The starting design was a 114-residue nanobody set against the molybdopterin synthase catalytic subunit of Candidatus Methylacidithermus pantelleriae. All structures and effects described here came from computation rather than experiment.

Target sequence: MGRILTQRDGPMEISVRLTSHPLESWELSFPLDGSSGVVLVFYGVVRREEQNHWIEALHYEAYETMAKEELFRICQELGKRYPCQRVEVVHRVGKVPVGEASLGIRVFARHRSEALGLLTELVDRLKERVPIWKAPCTINNS

Starting nanobody: QVQLVESGGGLVQVGGSLRLSCVVSGSVKNLLIMGWYRQAPGKRREMVADIFGDDRTIYAGSVKGRFTISRDNAKKTSYLQMNNVKPEDTGVYYCRLVSDYEYWGQGTQVTVSS

Predicted structure:
């Protein structure tokens, strides 16, 4: 018996935030502790064209407490299906200029398959269920 | 393109009931939150009720226990059942949709009379 290998029985680490400030750059800091084989970084970036109009910025509003709770719950559910080690989610609220990121997600995992799976479903569920939306008001009702 | 059309407003006696409906027409990404707001003369628009896709609800304290919000996703419709109405419920009621954007209806007048 050369080494004692502990079973992974702890939950995935989860960090969720909403912020009014520009997202920080996630640089790959070395050395990692050797347990992760994959680090994925995803940014949702504000594009110049929105609903067939050129824009300068998007304005995000949220039910912030509920948004954070829902994001955390989604991550917990996905962590049961995808054995990732850590997920970090940051969404901006307020004004986000074209070319800046409104959403950042970083995933740490042993292998790429669970990291990609988690990321894909997380983005889908975020857009479907998390109460963060673009303001101001109705574009086609005025 | 996207339109929110309220109906069911009108005159109602104190203690009575009224049901408001809001139909969403046009193409929207989803029906994340459907809700009702109201504005009395000289006052700010205030939240009355929101209902989420999983049917969780939030109510203003002033209407809790008297008003019920519900939704029919197949018809893209929300409802506000107003029971035991009071004079302070008088105002213009606006339906609201949160999808990838926030959308508002034109409003429907509710007048509570004695």
């Amino acid at each position: 018996m050369g080494r004692i290998l502990t079973q992974r029985d702890g939950p995935m680490e989860i960090s969720v935030r909403l912020t009014s400030h520009p997202l920080e750059s996630w640089e790959l800091s070395f050395p990692l502790d050797g347990s992760s084989g994959v680090v994925l970084v995803f940014y949702g970036v504000v594009r110049r064209e929105e609903q067939n109009h050129w824009i300068e910025a998007l304005h995000y509003e949220a039910y912030e407490t509920m948004a954070k709770e829902e994001l955390f719950r989604i991550c917990q559910e996905l962590g049961k299906r995808y054995p990732c080690q850590r997920v970090e989610v940051v969404h901006r609220v307020g004004k986000v200029p074209v070319g800046e990121a409104s959403l950042g997600i970083r995933v740490f995992a042993r292998h790429r398959s669970e990291a990609l799976g988690l990321l894909t479903e997380l983005v889908d569920r975020l857009k479907e269920r998390v109460p963060i939306w673009k303001a101001p008001c109705t574009i086609n009702n005025s | 393109q996207v339109q929110l059309v309220e109906s069911g407003g009108g005159l109602v006696q104190v203690g009575g009931s009224l049901r408001l409906s809001c139909v969403v027409s046009g193409s929207v990404k989803n029906l994340l939150i459907m809700g009702w707001y109201r504005q009395a003369p000289g006052k700010r628009r205030e939240m009355v009720a929101d209902i989420f896709g999983d049917d969780r609800t939030i109510y203003a304290g002033s209407v809790k226990g008297r008003f019920t919000i519900s939704r029919d996703n197949a018809k893209k419709t929300s409802y506000l059942q107003m029971n035991n109405v009071k004079p302070e419920d008088t105002g213009v009621y606006y339906c609201r949709l949160v999808s990838d954007y926030e959308y508002w209806g034109q409003g429907t007048q509710v007048t509570v009379s004695s």

Residues were numbered sequentially along each chain, not by an antibody scheme. The nanobody's CDR1 lay along target residues Lys127 to Val130, and its CDR2 faced target Tyr63, Met66 and Glu70. Its CDR3 ran beside the strand carrying target Trp133 and Lys134 and reached the loop at target Glu50 and Gln51. Each mutant was compared with the template, the best design up to that point.

Y103P was predicted to make binding weaker. Tyr103, in CDR3, had only grazed target Gln51, yet the mutant could not be placed reliably. Proline may have distorted the backbone beside binder Glu102, which formed a main-chain hydrogen bond with target Lys134.

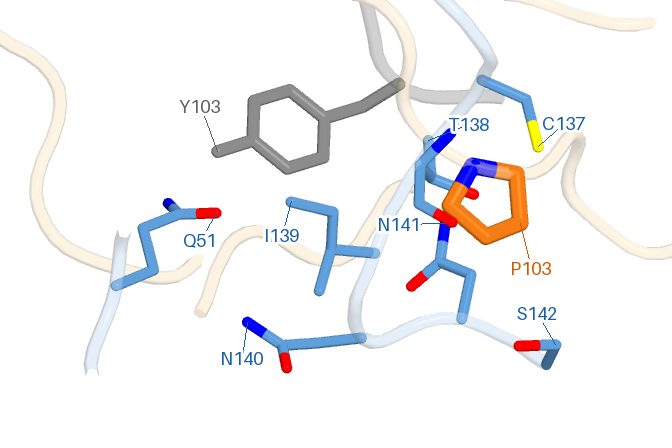
Y103P overlaid on the template's pose near target Gln51 and Cys137 to Ser142, with the old side chain gray, the new one orange and target residues blue. Each close-up shows one of several predicted models, with close polar atoms joined by dashes; the discussion ignores those that don't recur across predictions.

When N30W+Y101H was evaluated, it was expected to bind more weakly than the template. Asn30 in CDR1 had hydrogen-bonded to the backbone of target Lys127. Tyr101 in CDR3 had hydrogen-bonded to target Glu50 and rested against Glu50, Gln51 and Lys134. No dependable pose emerged, and the two effects could not be separated.

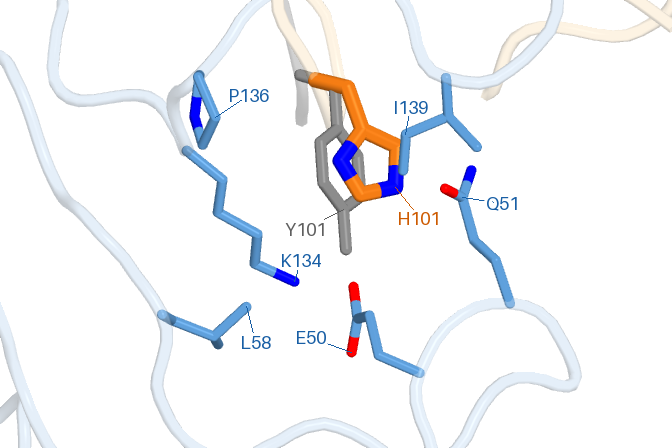
Y101H overlaid on the template's pose, near target Glu50, Gln51 and Lys134.

Per the model, binding after I33W+R56L+Y103H moved downward. Ile33 in CDR1 had leaned on target Tyr63, Arg56 in CDR2 had formed a salt bridge with target Glu70, and Tyr103 had been peripheral. The mutant's position was uncertain. Crowding of target Tyr63 by the bulky tryptophan was one possible cause.

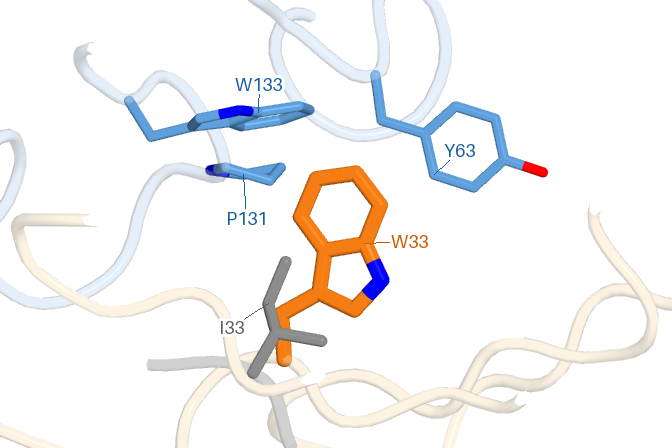
I33W with target Tyr63, Pro131 and Trp133.

Predicted engagement of the target by F52E+I58V waned. In CDR2, Phe52 had covered target Tyr63 and Met66, whereas Ile58 only brushed Met66. No trustworthy pose was obtained, plausibly because a carboxylate was ill suited to this largely nonpolar patch.

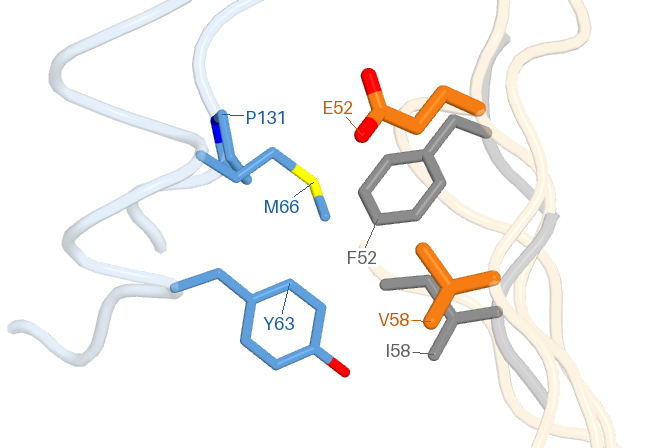
F52E+I58V with target Tyr63, Met66 and Pro131.

Relative to the template, L32V+D54S seemed in the model to favor complex formation. Leu32 in CDR1 had pressed against target Arg129 and Val130; the shorter valine lightly skimmed the stretch from Lys127 to Pro131, and binder Asn30 gained contact with target Glu128. Position 54 in CDR2 made no lasting contact as either residue. CDR1 may have settled more comfortably, though neither change was tested alone. This mutant became the template.

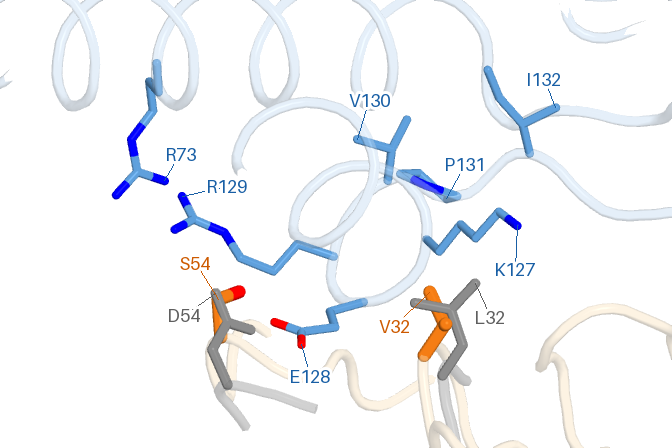
L32V+D54S with target Arg73 and Lys127 to Ile132.

Within the binder, N30G+V98I increased the computed affinity. Glycine kept only a trace of the contact between Asn30 and target Glu128. In CDR3, Ile98 lay against target Trp133 as valine had, perhaps covering the indole better with its extra carbon. The contacts did not clearly explain the gain, since binder Phe52 and Arg56 lost their hold on target Tyr63 and Met66, respectively. Both changes were carried forward.

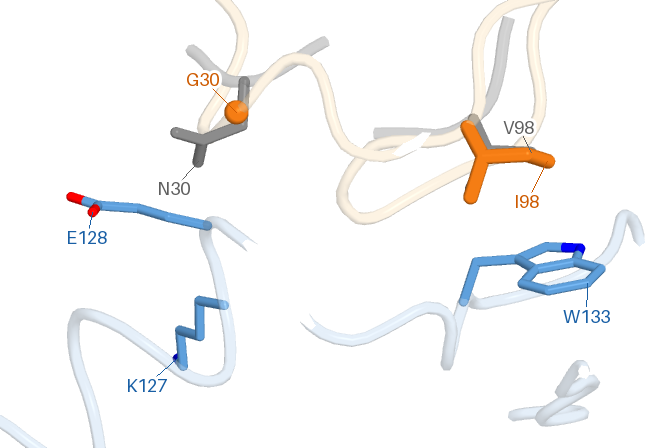
N30G+V98I with target Lys127, Glu128 and Trp133.

On prediction, D100E made binding stronger. Asp100 in CDR3 had offered a main-chain hydrogen bond to target Lys134. Glutamate kept it, lay along Lys134 and formed a salt bridge with target Lys127, suggesting that the longer side chain brought its charge within reach of the lysines. Binder Phe52 and Arg56 also regained their lost contacts, and binder Glu102 no longer sat near the like charge of target Glu61. The change was retained.

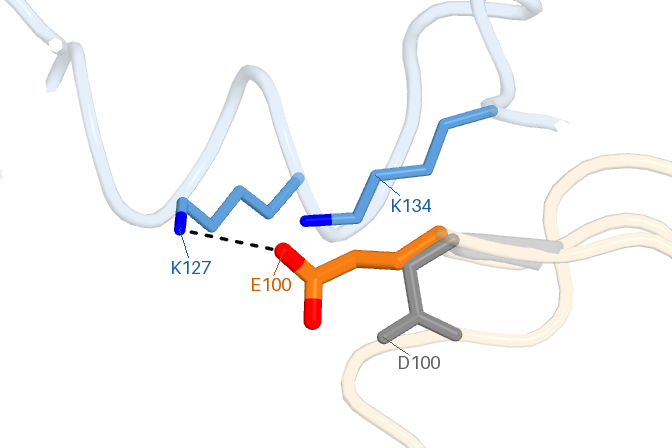
D100E with target Lys127 and Lys134.

On evaluation, T57I was expected to bind about as strongly as the template. Neither threonine nor isoleucine at this CDR2 position touched the target consistently, so the added hydrophobicity presumably had nothing to act on. Thr57 was kept.

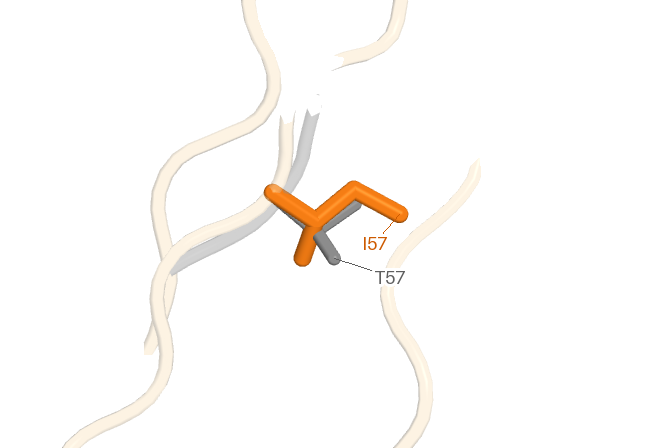
T57I, with no target residue close enough to be drawn.

Modelled binding after I58V moved neither up nor down appreciably, and Ile58 stayed. The shorter valine gave up a faint contact with target Met66 at little apparent cost. This pointed to F52E as the likelier cause of the earlier F52E+I58V loss.

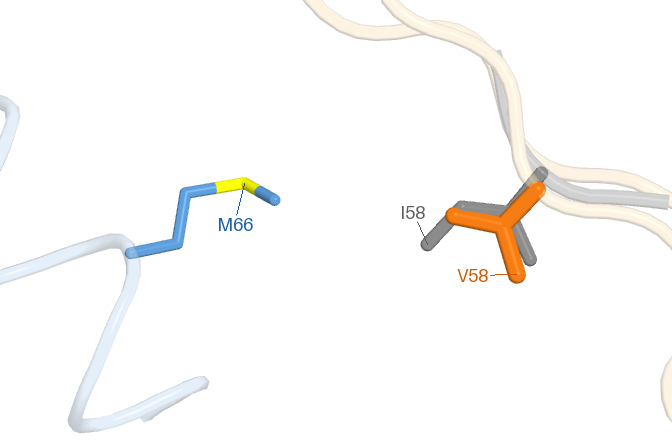
I58V with target Met66.

Computed engagement of the target by I33V+R56V+E102Q intensified. Val33 kept contact with target Tyr63 but gave up Pro131, which binder Phe52 now reached. Arg56, by then resting on target Met66 without its original salt bridge, gave way to a valine that made the same contact. Gln102, like the glutamate, only skirted target Trp133 and Lys134. Smaller, uncharged side chains may have fitted better around binder Phe52, but no single change could be credited. All three entered the template.

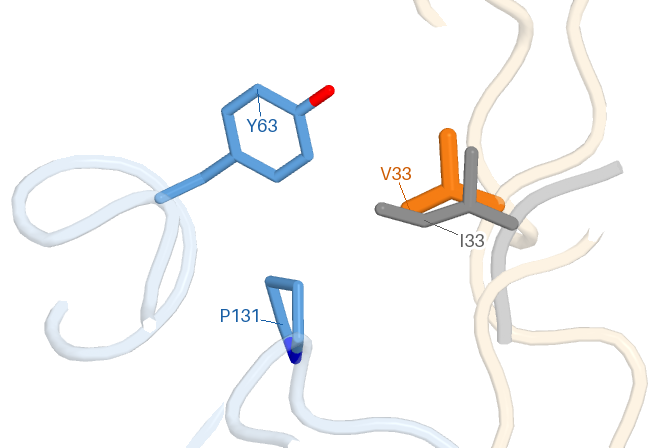
I33V with target Tyr63 and Pro131.

In the model, V33K+V56I strongly disfavored complex formation relative to the template. The valines had met target Tyr63 and Met66, respectively, and the mutant had no reliable placement. Burying a long, charged lysine beside target Tyr63 seemed more disruptive than adding a carbon at position 56, although this was not isolated.

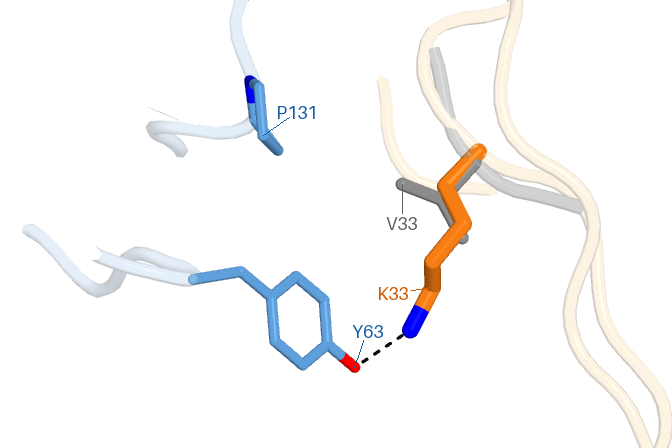
V33K with target Tyr63 and Pro131.

The Y101G change decreased the binder's predicted affinity. Glycine lost the tyrosine's hydrogen bond to target Glu50 and its snug fit against Glu50, Gln51 and Lys134, merely brushing Trp133 and Lys134. Binder Glu100 gained contact with target Lys127 but lost side-chain contacts with Lys134, including a salt bridge present in the template. The tyrosine thus appeared both to grip the target and to position its neighbor.

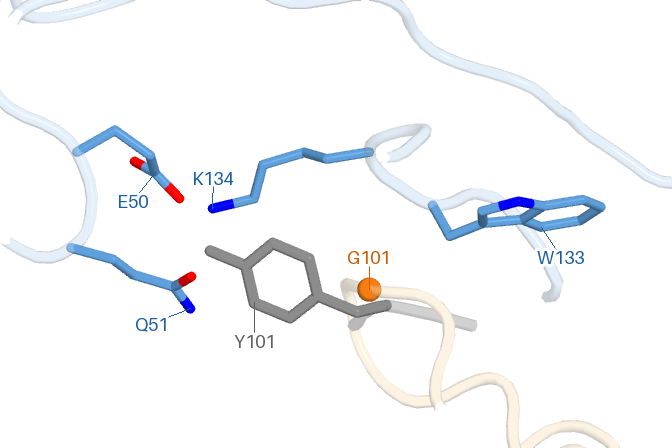
Y101G with target Glu50, Gln51, Trp133 and Lys134.

F52K was predicted to weaken binding. Phe52 had spanned target Tyr63, Met66 and Pro131. Lysine kept Met66 and formed a salt bridge with target Glu70, but left Tyr63 and Pro131 and approached the positive charge of target Arg73. Binder Val56 also lost Met66. The new ion pair apparently did not repay the loss of the ring.

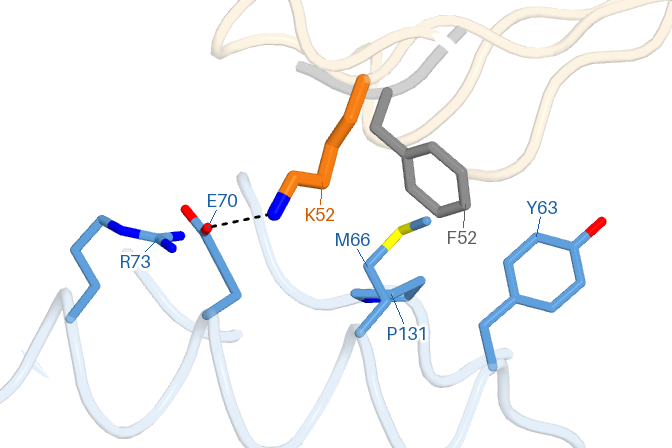
F52K with target Tyr63, Met66, Glu70, Arg73 and Pro131.

Once evaluated, F52L+Y101F was expected to bind far more weakly than the template. Leu52 reached target Met66 but no longer Tyr63 or Pro131. Phe101 preserved the ring contacts but lacked the hydroxyl that had bonded to target Glu50. Binder Val56 lost Met66, while binder Val32 and Ile58 gained target Glu128 and Met66, respectively. Either change, or both, could have caused the drop despite its conservative chemistry.

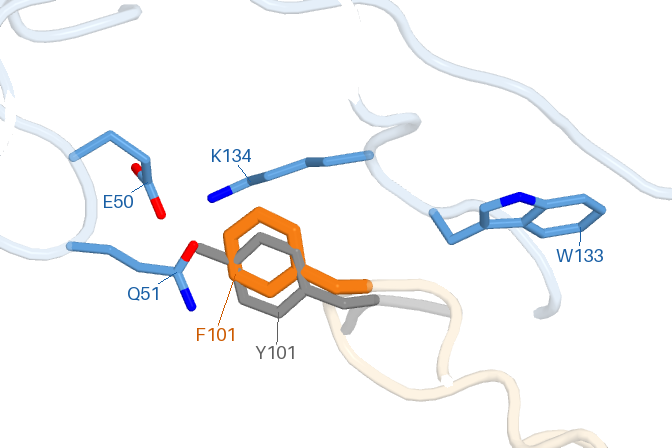
Y101F with target Glu50, Gln51, Trp133 and Lys134.

Per the model, binding after R96L+I98V+Y101P moved sharply downward. These CDR3 changes removed the hydrogen bond from Arg96 to target Tyr63, shortened the side chain facing target Trp133 and took away the tyrosine that had met target Glu50. Proline may also have strained the backbone pairing with target Lys134. No credible pose remained to apportion the loss.

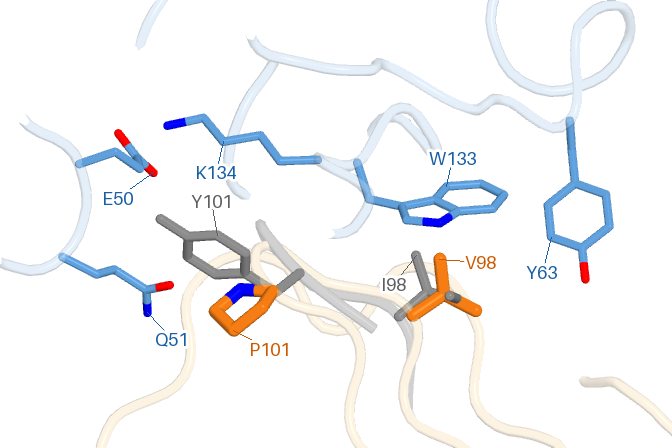
Y101P+I98V overlaid on the template's pose, near target Glu50, Gln51, Tyr63, Trp133 and Lys134.

The best design overall carried N30G+L32V+I33V+D54S+R56V+V98I+D100E+E102Q. It was predicted to bind far better than the starting nanobody, with moderate confidence in the modelled interface.

Final nanobody: QVQLVESGGGLVQVGGSLRLSCVVSGSVKGLVVMGWYRQAPGKRREMVADIFGSDVTIYAGSVKGRFTISRDNAKKTSYLQMNNVKPEDTGVYYCRLISEYQYWGQGTQVTVSS

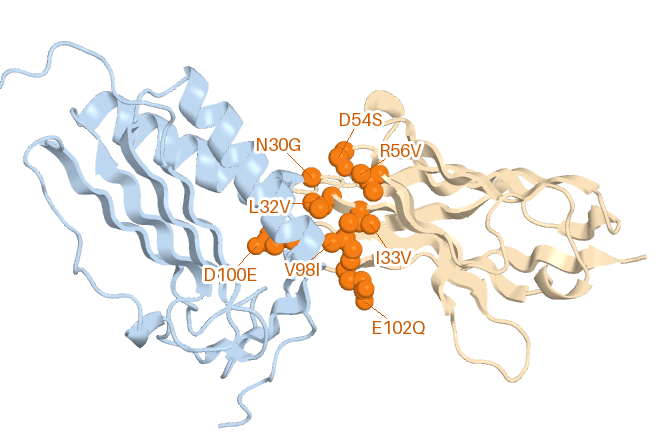
The final complex, with the target pale blue, the binder pale orange and side chains that differ from the start as orange spheres.

The predictions favored a binder that covered target Tyr63, Met66 and Pro131 with phenylalanine at position 52, flanked by small aliphatic side chains at 33 and 56, while binder Asp50 and Arg96 hydrogen-bonded to Tyr63. In CDR3, they favored a branched hydrophobic residue at 98 against target Trp133, glutamate at 100 beside target Lys134 and Lys127, and tyrosine at 101 with its hydroxyl directed to target Glu50. In CDR1, compact residues at 30 and 32 accompanied predicted gains, and binder Lys29 finished against target Lys127. The changes tried alone at 57 and 58 mattered little. The predictions argued against replacing Phe52 or Tyr101 and against proline near the CDR3 backbone pairing. Less certainly, they also disfavored bulk or charge at position 33.